On the putative Se/S carrier protein-like domain-containing protein from Ligilactobacillus salivarius, the antibody covers a surface built from the exposed sides of helices, strand residues and the loops between them. It is a mixed surface: lysines and acids lie close together, with a few greasy side chains among them. The structures and the outcomes here are all computed; nobody has measured binding, and every effect is a prediction.

Target sequence: MKKQPFTMIVFNSTHAAIEASEILKNNKQVNRIVNTPGKIENGCGLSIYVNDTNIDKITEPIQSFFDDKKVKAIYSGEKEGLSRSYTLVKEI

Starting antibody, heavy then light chain: VH: EVKLLESGGGLVKPGGSLKLSCTASGINLSIFGVSWVRQIPEKRLEWVASISLLDKIHYPDSVAGRFTISRDNVRNILYLQMSSLRSEDTALYYCARGYRLAYWGQGTLVTVSS VL: DIVMTQAAFSNPVTLGTSASISCRSTKSLLDKYGQYYLYWYLQKPGQSPQLLIYQLTFRHSGVPNRFSSSGSGTDFTLRISRVEAEDVGVYYCAQGNDSPRTFGGGTKLEIK

Here is the predicted structure of the unmutated complex.
């Protein structure tokens, strides 16, 4: 039984998520774009999934997205098998 | 258009207290990590307090137990409450925003002298 | 605490030539995710510090590409090509790997 902690960044638009993902990749931060889980938001939103828990360091390259209100929220999560749990860390 | 402005510095005797303020405009301090960094004139910079993006507070041992960082999210003001001040606390105190410290104020001078 | 060490002065440089500023840490700044949290700041005379480089190699917005930074492990270098008069000031390295975050003592860039 392996618990895998992660960070999820929820965006206000698909364009913002894609743009932020590219910036993070250019700064050597491995990340994936995922559909925002229904548990978090009802709709067809996009989020960034990061297999790292150091949220201050992860978000460093995209700080302007917070000022511009392109980020909606940050969740901390834990994956165990097929199950994922999410805890709201910061709402923007 | 981001501005950080420190205030509250002054002359104080050893053992005394001061409360520094940093007002912010053009940004919301509640959604970023924020820090106080001090500088002895013509000498090194020293990080002295921070509130992380996750609202976690950190101090180095040099000031732990004597300094308290806080913020007022409604007024968008960062504070540093300093107590039990010592002569080695004499410095120019900056507030700075973000983990990479991309925005700095102009500093407020604290002089601790008997 | 991670100690960051810099020489207090660079070798004086002629305008238009290159300068290098060294920084060393007492502990490797490579984290478990392959990232370095090494930063460079410039403090011009009479001004607050300004960010130049974050995460070892990435220029902050508006910083000219004649500033570059490299290194690995414990040894880091800021390189300034085609030095200009406005580059005068004190250059600080800093680490964000461990708490407390710490700064180097600063290196003053001199133009001859």
């Amino acid at each position: 039984m392996k618990k895998q902690p992660f960070t999820m960044i929820v965006f206000n638009s698909t364009h913002a998520a894609i743009e932020a993902s590219e910036i993070l990749k250019n700064n050597k931060q491995v990340n994936r774009i995922v559909n925002t889980p229904g548990k978090i938001e009802n709709g067809c939103g996009l989020s960034i999934y990061v297999n790292d828990t150091n949220i201050d360091k992860i978000t460093e390259p995209i700080q302007s997205f917070f000022d511009d209100k392109k980020v909606k929220a940050i969740y901390s999560g834990e994956k165990e098998g097929l199950s994922r749990s999410y805890t709201l860390v910061k709402e923007i | 258009e981001v501005k950080l402005l420190e205030s509250g510095g002054g002359l104080v005797k050893p053992g005394g207290s001061l409360k520094l303020s940093c007002t912010a405009s053009g940004i919301n301090l509640s959604i970023f990590g924020v820090s106080w960094v001090r500088q002895i004139p013509e000498k090194r910079l020293e990080w002295v307090a921070s509130i992380s993006l996750l609202d976690k507070i950190h101090y180095p041992d040099s000031v732990a137990g004597r300094f308290t960082i806080s913020r007022d999210n409604v007024r968008n003001i960062l504070y540093l409450q300093m107590s039990s001040l010592r002569s080695e606390d004499t410095a120019l105190y900056y507030c700075a925003r973000g983990y990479r410290l991309a925005y700095w104020g102009q500093g407020t001078l604290v002089t601790v002298s008997s | 605490d991670i100690v960051m060490t810099q020489a207090a002065f660079s070798n004086p440089v002629t305008l238009g030539t290159s300068a290098s500023i060294s920084c060393r840490s007492t502990k490797s700044l490579l984290d478990k995710y392959g990232q370095y949290y090494l930063y460079w700041y410039l403090q011009k005379p009479g001004q607050s510090p300004q960010l130049l480089i974050y995460q070892l190699t990435f220029r902050h917005s508006g910083v000219p590409n004649r500033f570059s930074s490299s290194g690995s492990g414990t040894d880091f270098t800021l390189r300034i090509s085609r030095v200009e008069a406005e580059d005068v000031g004190v250059y600080y390295c800093a680490q964000g790997n461990d708490s407390p975050r710490t700064f180097g003592g600063g290196t003053k860039l001199e133009i001859k």

Residues are numbered sequentially along each chain as shown. In the starting model, the heavy chain lies over target Ile55, Asp56, Glu60, Gln63, Phe66, Asp67, Val89, Lys90 and Ile92. The light chain covers target Asn26, Asn27, Lys28, Asp52, Lys57 and Glu60. This design is the first running best.

The first variant carries light Tyr39His/Tyr54Phe. Benchmarked against the running best, it is predicted to rank lower for binding, so the start stands. Tyr39, in CDR-L1, hydrogen-bonds to and packs against target Glu60; His39 holds no steady contact. Framework Tyr54 hydrogen-bonds to target Asn27, whereas Phe54 only grazes Asn27 and Pro61. Light Gln55 also switches its hydrogen bond from Glu60 to Asn27. A likely reason is the loss of two tyrosine hydroxyls at a polar patch.

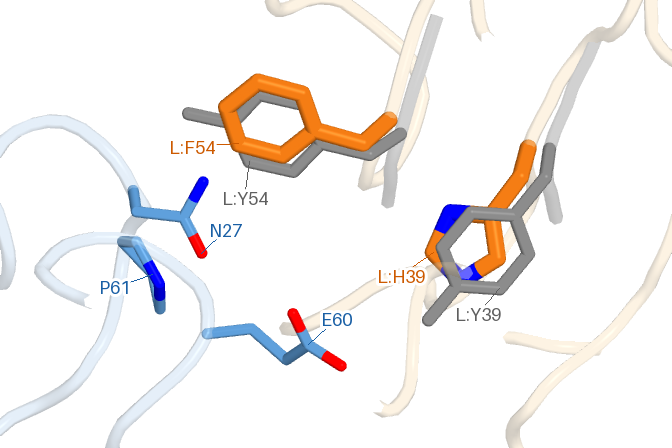
Light Tyr54Phe and Tyr39His near target Asn27, Glu60 and Pro61, with the old side chains gray, the new ones orange and the target's residues blue. Dashes in these pictures mark polar contacts in a single prediction; the description keeps to bonds found in a majority of the models.

The second variant pairs heavy Phe32Tyr with light Tyr37Trp. Scoring suggests much poorer binding to the target, and the start is kept. Heavy Phe32, in CDR-H1, packs on target Gln63 and Phe66, while light Tyr37, in CDR-L1, packs on target Lys57. With the mutations, the model settles on no reliable placement, so no new contacts can be read. Both swaps keep an aromatic ring, and the contacts do not explain the drop.

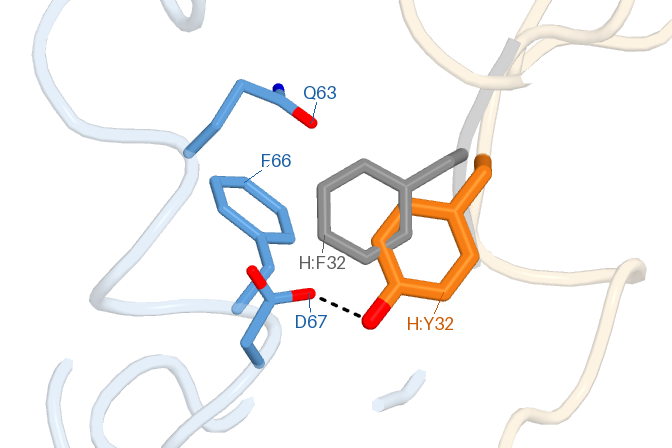
Heavy Phe32Tyr beside target Gln63, Phe66 and Asp67.

Next come heavy Asp55Tyr/Arg97Pro and light Tyr39Arg. Carrying them, the binder is predicted to bind far worse than the running best, which again stays. Heavy Asp55, in CDR-H2, merely brushes target Lys90, but heavy Arg97, in CDR-H3, forms a salt bridge with target Asp67, and light Tyr39 holds Glu60. The mutated complex has no trustworthy pose. Proline has no charge to offer Asp67, which probably contributes, though the three mutations cannot be separated.

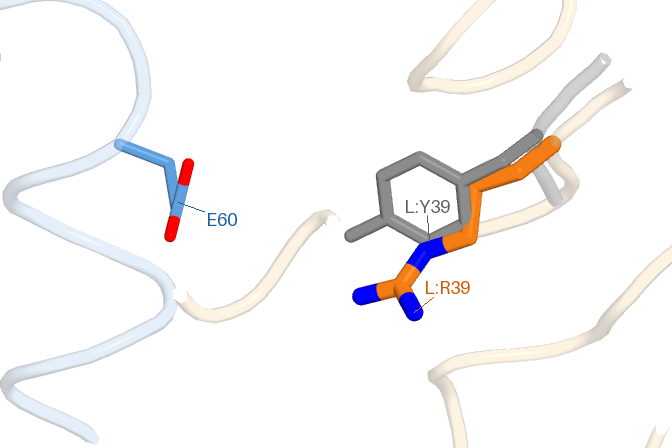
Light Tyr39Arg beside target Glu60.

Heavy Phe32Ser is then combined with light Tyr54Gln. Heavy Phe32Ser, light Tyr54Gln / the target: favorable, by prediction, and the variant becomes the running best. Ser32 gives up the packing on Phe66 and only skims Gln63; Gln54 loses the hydrogen bond to Asn27. In return, the backbones of heavy Ile31 and Leu53 hydrogen-bond to target Gln63 and Lys90, and heavy Arg97 now packs on Gln63. The smaller serine may let the heavy chain sit closer, but the pair shares the credit.

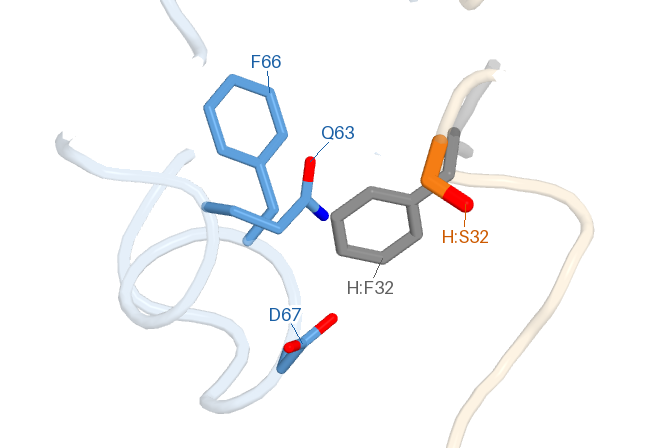
Heavy Phe32Ser beside target Gln63, Phe66 and Asp67.

On that design, heavy Ile31Leu is tried with light Tyr33Asn/Tyr37Glu. Benchmarked against the running best, this variant is expected to rank about equally, and it is not carried forward. Leu31 repeats isoleucine's contacts: a backbone hydrogen bond to target Gln63 and packing on Phe66 and Ile92. Asn33 trades packing on target Asp52 for a hydrogen bond, and Glu37 adds a salt bridge to Lys57. Meanwhile heavy Asp55 loses a salt bridge with Lys90, so gains and losses may roughly cancel.

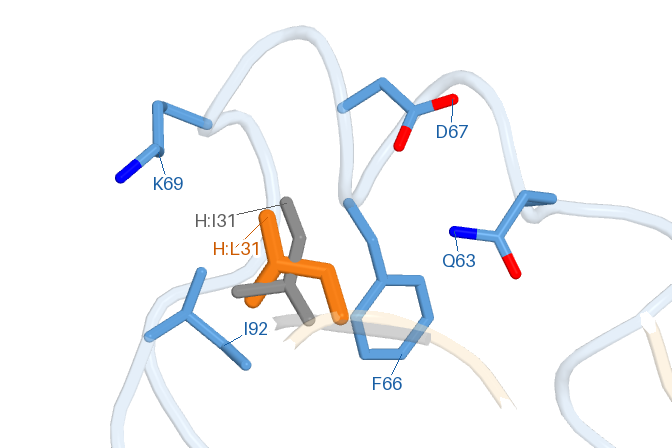
Heavy Ile31Leu among target Gln63, Phe66, Asp67, Lys69 and Ile92.

The next variant has light Tyr39Phe/Asn97Arg. Scoring suggests poorer binding to the target, and the running best is unchanged. Phe39 loses both the hydrogen bond and the packing that Tyr39 has with Glu60. Asn97, in CDR-L3, hydrogen-bonds through its backbone to target Lys57; Arg97 of the light chain does not. Putting a positive charge near a lysine is plausibly unhelpful, but either mutation could be responsible.

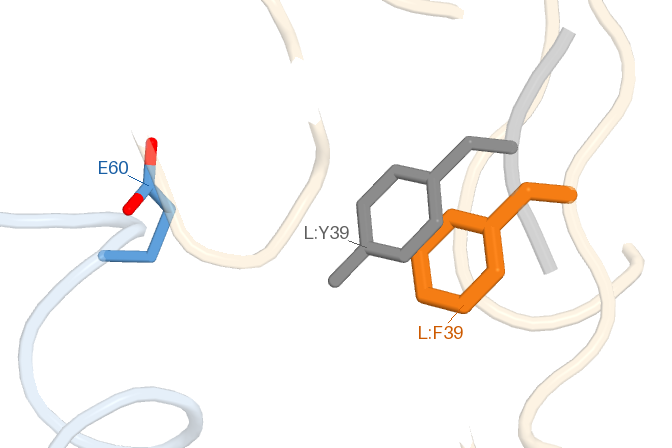
Light Tyr39Phe beside target Glu60.

Heavy Ser30Gln and light Tyr33Lys follow. Carrying both, the binder is predicted to bind worse than the running best, so neither is kept. Yet Gln30 preserves the backbone hydrogen bond to target Lys90, and Lys33 still packs on Asp52 while adding a salt bridge to it. Heavy Leu53 even gains packing on Lys90. The listed contacts do not account for the result: an extra salt bridge is no guarantee of a better prediction.

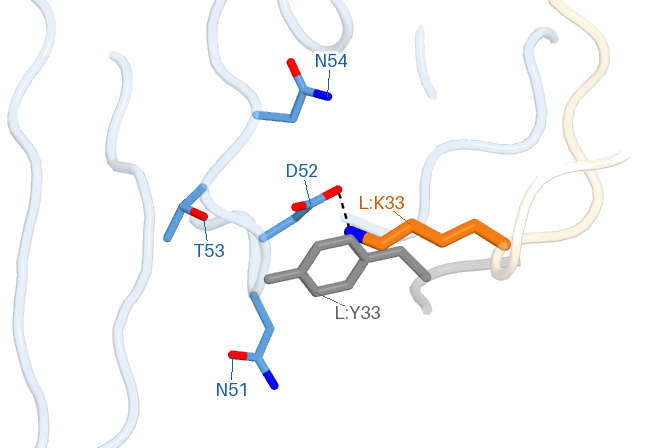
Light Tyr33Lys near target Asn51, Asp52, Thr53 and Asn54.

Heavy Arg100Lys then comes with light Gln35Asp. Heavy Arg100Lys, light Gln35Asp / the target: strongly unfavorable in the modelling, and the running best holds. Arg100, in CDR-H3, packs on target Glu60 and hydrogen-bonds to it through its backbone, while the side chain of Gln35 hydrogen-bonds to the backbone of target Lys28. The altered complex cannot be placed with confidence. Lysine keeps the positive charge but lacks arginine's broad, flat end, which may matter; the fault could equally lie with Asp35.

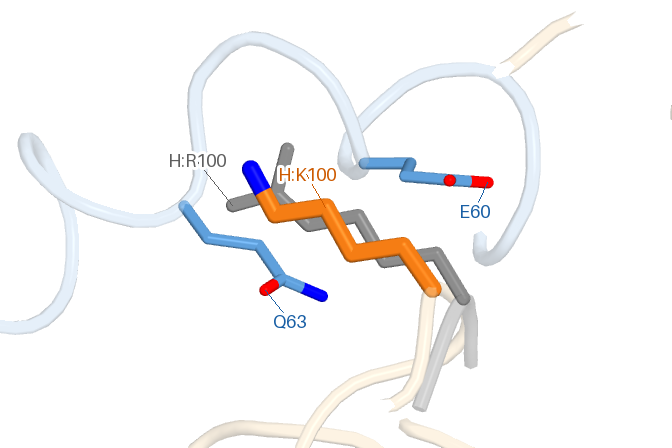
Heavy Arg100Lys beside target Glu60 and Gln63.

The same position returns in heavy Leu29Val/Gly33Pro/Arg100Trp. Benchmarked against the running best, this variant is predicted to rank higher for binding, and it takes over. Trp100 packs on target Glu60 and also on Pro61, probably because its large aromatic surface covers more. Heavy Tyr99 picks up the backbone hydrogen bond to Glu60 that residue 100 gives up. Pro33 lightly meets Asp56 and Gln63, Val29 touches nothing steadily, and light Tyr39 loses its hydrogen bond to Glu60. Tryptophan's share of the gain is not isolated.

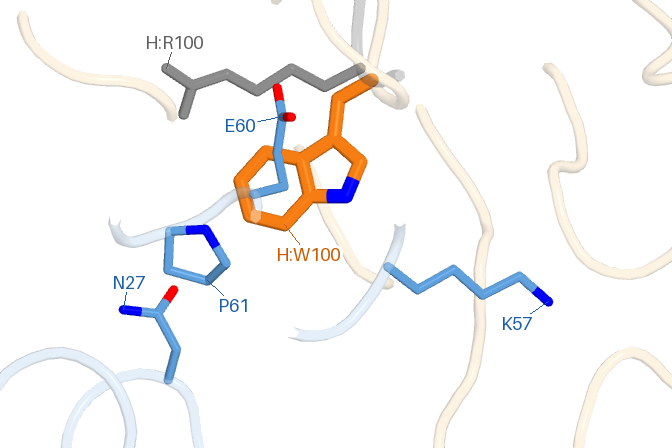
Heavy Arg100Trp among target Asn27, Lys57, Glu60 and Pro61.

Heavy Asp55Gly is now paired with light Tyr33Asn. Scoring suggests essentially unchanged binding to the target, and the running best stays. Gly55 removes the salt bridge to Lys90, and heavy Leu53 stops packing on target Ile74. Asn33 again replaces packing on Asp52 with a hydrogen bond. The salt bridge at position 55 seems to be worth little, unless Asn33 is compensating.

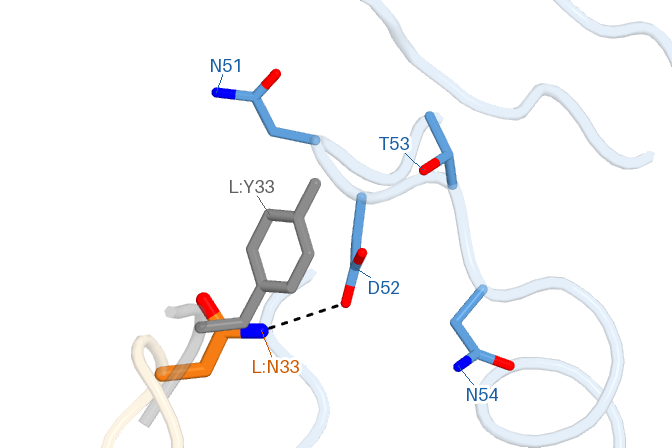
Light Tyr33Asn near target Asn51, Asp52, Thr53 and Asn54.

Heavy Ser30Asp/Leu53Met comes next. Carrying it, the binder is predicted to bind much like the running best, and it is set aside. Asp30 retains the backbone hydrogen bond to Lys90. Met53 keeps its own to Lys90 and its packing on Ile74, but loses a backbone hydrogen bond to Asp56 and packing on Thr59 and Phe66. Methionine is also nonpolar and of similar size, which may be why the change is tolerated.

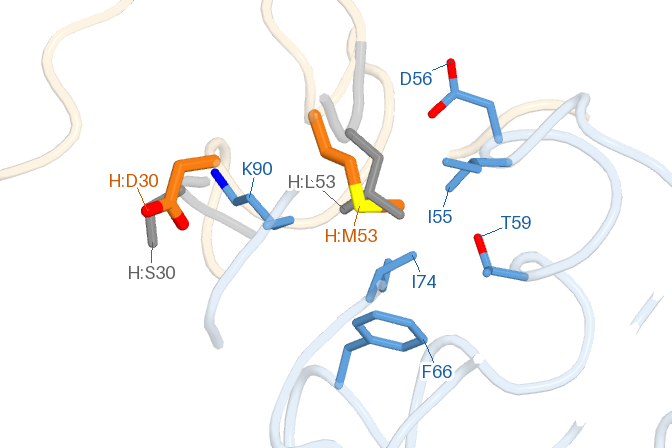
Heavy Leu53Met and Ser30Asp among target Ile55, Asp56, Thr59, Phe66, Ile74 and Lys90.

Then heavy Ser52Met/Asp55Trp joins light Tyr33Asn. Heavy Ser52Met/Asp55Trp, light Tyr33Asn / the target: unfavorable, by prediction, leaving the running best in place. Met52 gains packing on Asp56, but Trp55 swaps a salt bridge for a faint touch on Lys90, and Leu53 loses its packing on Thr59, Phe66 and Ile74. Since Asn33 and the loss of Asp55 were tolerated together earlier, the two bulky heavy-chain residues are the likelier cause.

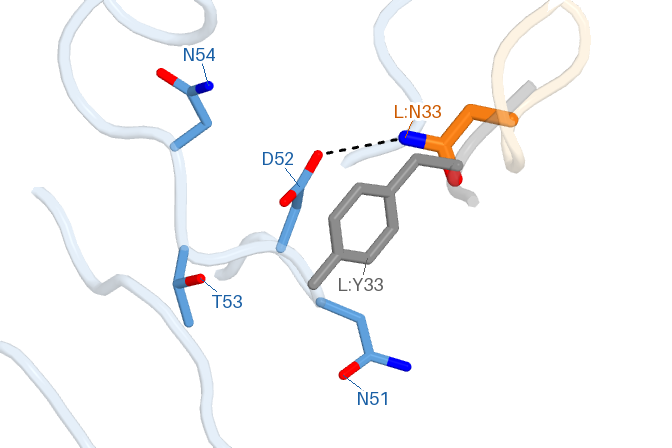
Light Tyr33Asn near target Asn51, Asp52, Thr53 and Asn54, in the variant with heavy Ser52Met/Asp55Trp.

Heavy Ile31Leu and light Tyr37Glu reappear, this time without a change at light position 33. Benchmarked against the running best, the variant is predicted to rank higher for binding, and it becomes the new one. Leu31 again matches isoleucine's contacts. Glu37 only grazes Lys57, but neighboring light Asp31 forms a salt bridge with that lysine, and heavy Ile27 packs on Asp67. Leu53 loses packing on Phe66 and Ile74, and Asp55 its salt bridge. More negative charge near Lys57 may help, though the pair is not separated.

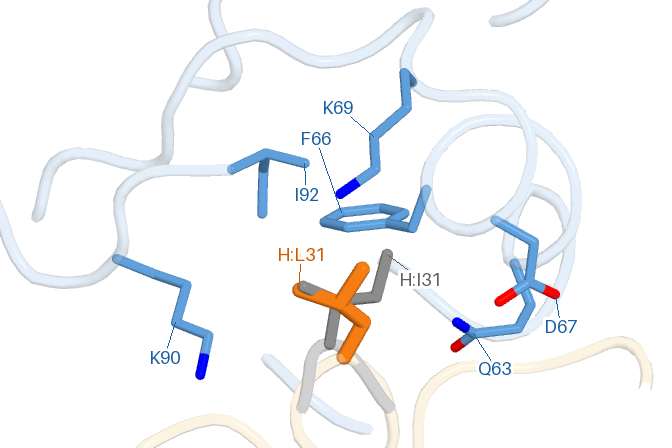
Heavy Ile31Leu among target Gln63, Phe66, Asp67, Lys69, Lys90 and Ile92.

Light Tyr33Arg/Glu37Gln is tested on this design. Scoring suggests about the same binding to the target, so the running best is retained. Arg33 packs on Asp52, forms a salt bridge with it and hydrogen-bonds to the backbone of Asn51. Gln37 packs on Lys57 without a charge. The richer contacts at position 33 bring no predicted gain, perhaps because losing the negative charge at 37 offsets them.

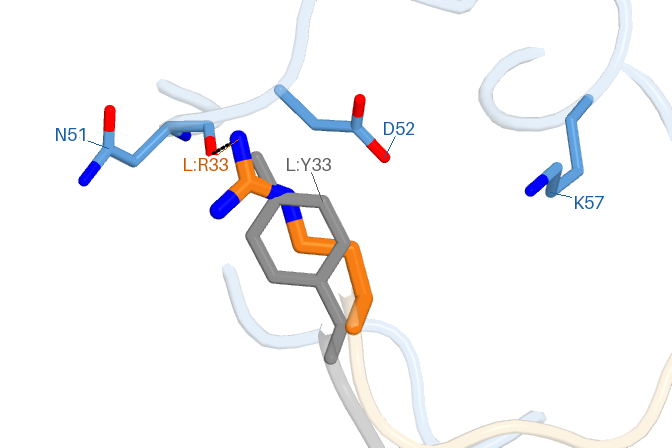
Light Tyr33Arg and Glu37Gln near target Asn51, Asp52 and Lys57.

Light Tyr33Lys returns, now with Gln35Trp. Carrying both, the binder is predicted to bind about as well as the running best, and they are not adopted. Lys33 packs on Asp52 as tyrosine does. Trp35 turns a light touch on Asn27, Lys28 and Lys57 into packing on the two lysines, and Glu37 gains a salt bridge with Lys57. Why these additions do not register is not clear from the contacts.

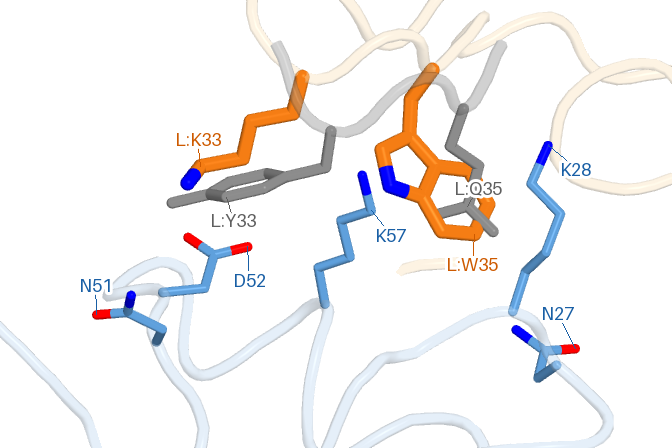
Light Tyr33Lys and Gln35Trp among target Asn27, Lys28, Asn51, Asp52 and Lys57.

Heavy Pro33Ala/Tyr99Arg is tried next. Heavy Pro33Ala/Tyr99Arg / the target: strongly unfavorable, as predicted, and the running best survives. Pro33 packs on Asp56, which Ala33 barely reaches. Tyr99 packs on Asp56, Lys57 and Glu60; Arg99 keeps the backbone hydrogen bond to Glu60 but loses the packing there. Losing the aromatic ring, and placing a positive charge by Lys57, is a plausible cause, although Pro33Ala may contribute.

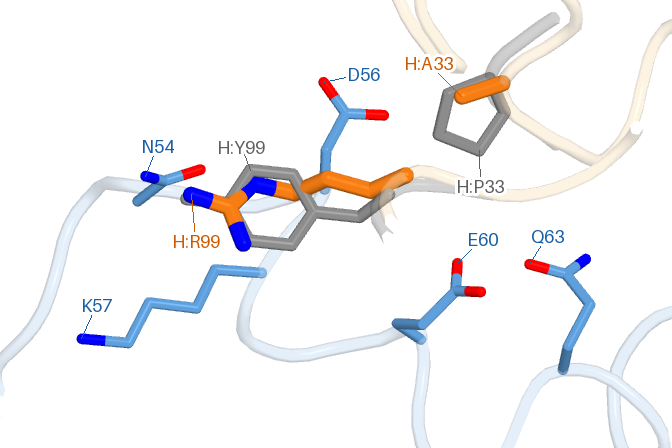
Heavy Tyr99Arg and Pro33Ala among target Asn54, Asp56, Lys57, Glu60 and Gln63.

The best design overall is therefore the one that brought in heavy Ile31Leu with light Tyr37Glu, on top of heavy Leu29Val/Phe32Ser/Gly33Pro/Arg100Trp and light Tyr54Gln. It is predicted to bind far better than the start.

Best design, heavy then light chain: VH: EVKLLESGGGLVKPGGSLKLSCTASGINVSLSPVSWVRQIPEKRLEWVASISLLDKIHYPDSVAGRFTISRDNVRNILYLQMSSLRSEDTALYYCARGYWLAYWGQGTLVTVSS VL: DIVMTQAAFSNPVTLGTSASISCRSTKSLLDKYGQYELYWYLQKPGQSPQLLIQQLTFRHSGVPNRFSSSGSGTDFTLRISRVEAEDVGVYYCAQGNDSPRTFGGGTKLEIK

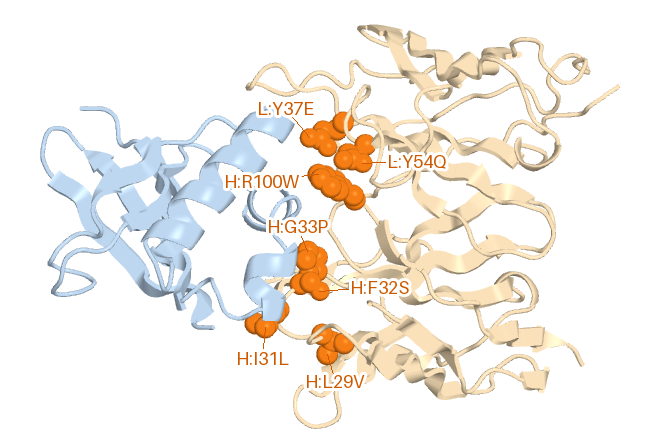
The whole final complex, target pale blue and binder pale orange, with the side chains that differ from the start as orange spheres.

What the predictions favor for this target is a heavy chain that carries most of the interface. At heavy 99, keep an aromatic tyrosine against Asp56, Lys57 and Glu60. At heavy 100, a large aromatic is favored over arginine beside Glu60 and Pro61, though it arrived with other mutations. Heavy 31 and 53 want medium-sized nonpolar side chains, and heavy 32 does better small than as tyrosine, again in combined variants. Heavy Arg97 is worth keeping for its salt bridge with Asp67, though its loss was never tested alone. On the light chain, acids near Lys57 look useful, while position 33 accepts several polar or charged residues without clear benefit. Replacing light Tyr39 always accompanied a loss, but never by itself, and its hydrogen bond to Glu60 later proved dispensable. Avoid bulky residues at heavy 52 and 55 and added positive charge near Lys57, and do not count on a new salt bridge alone to improve the prediction.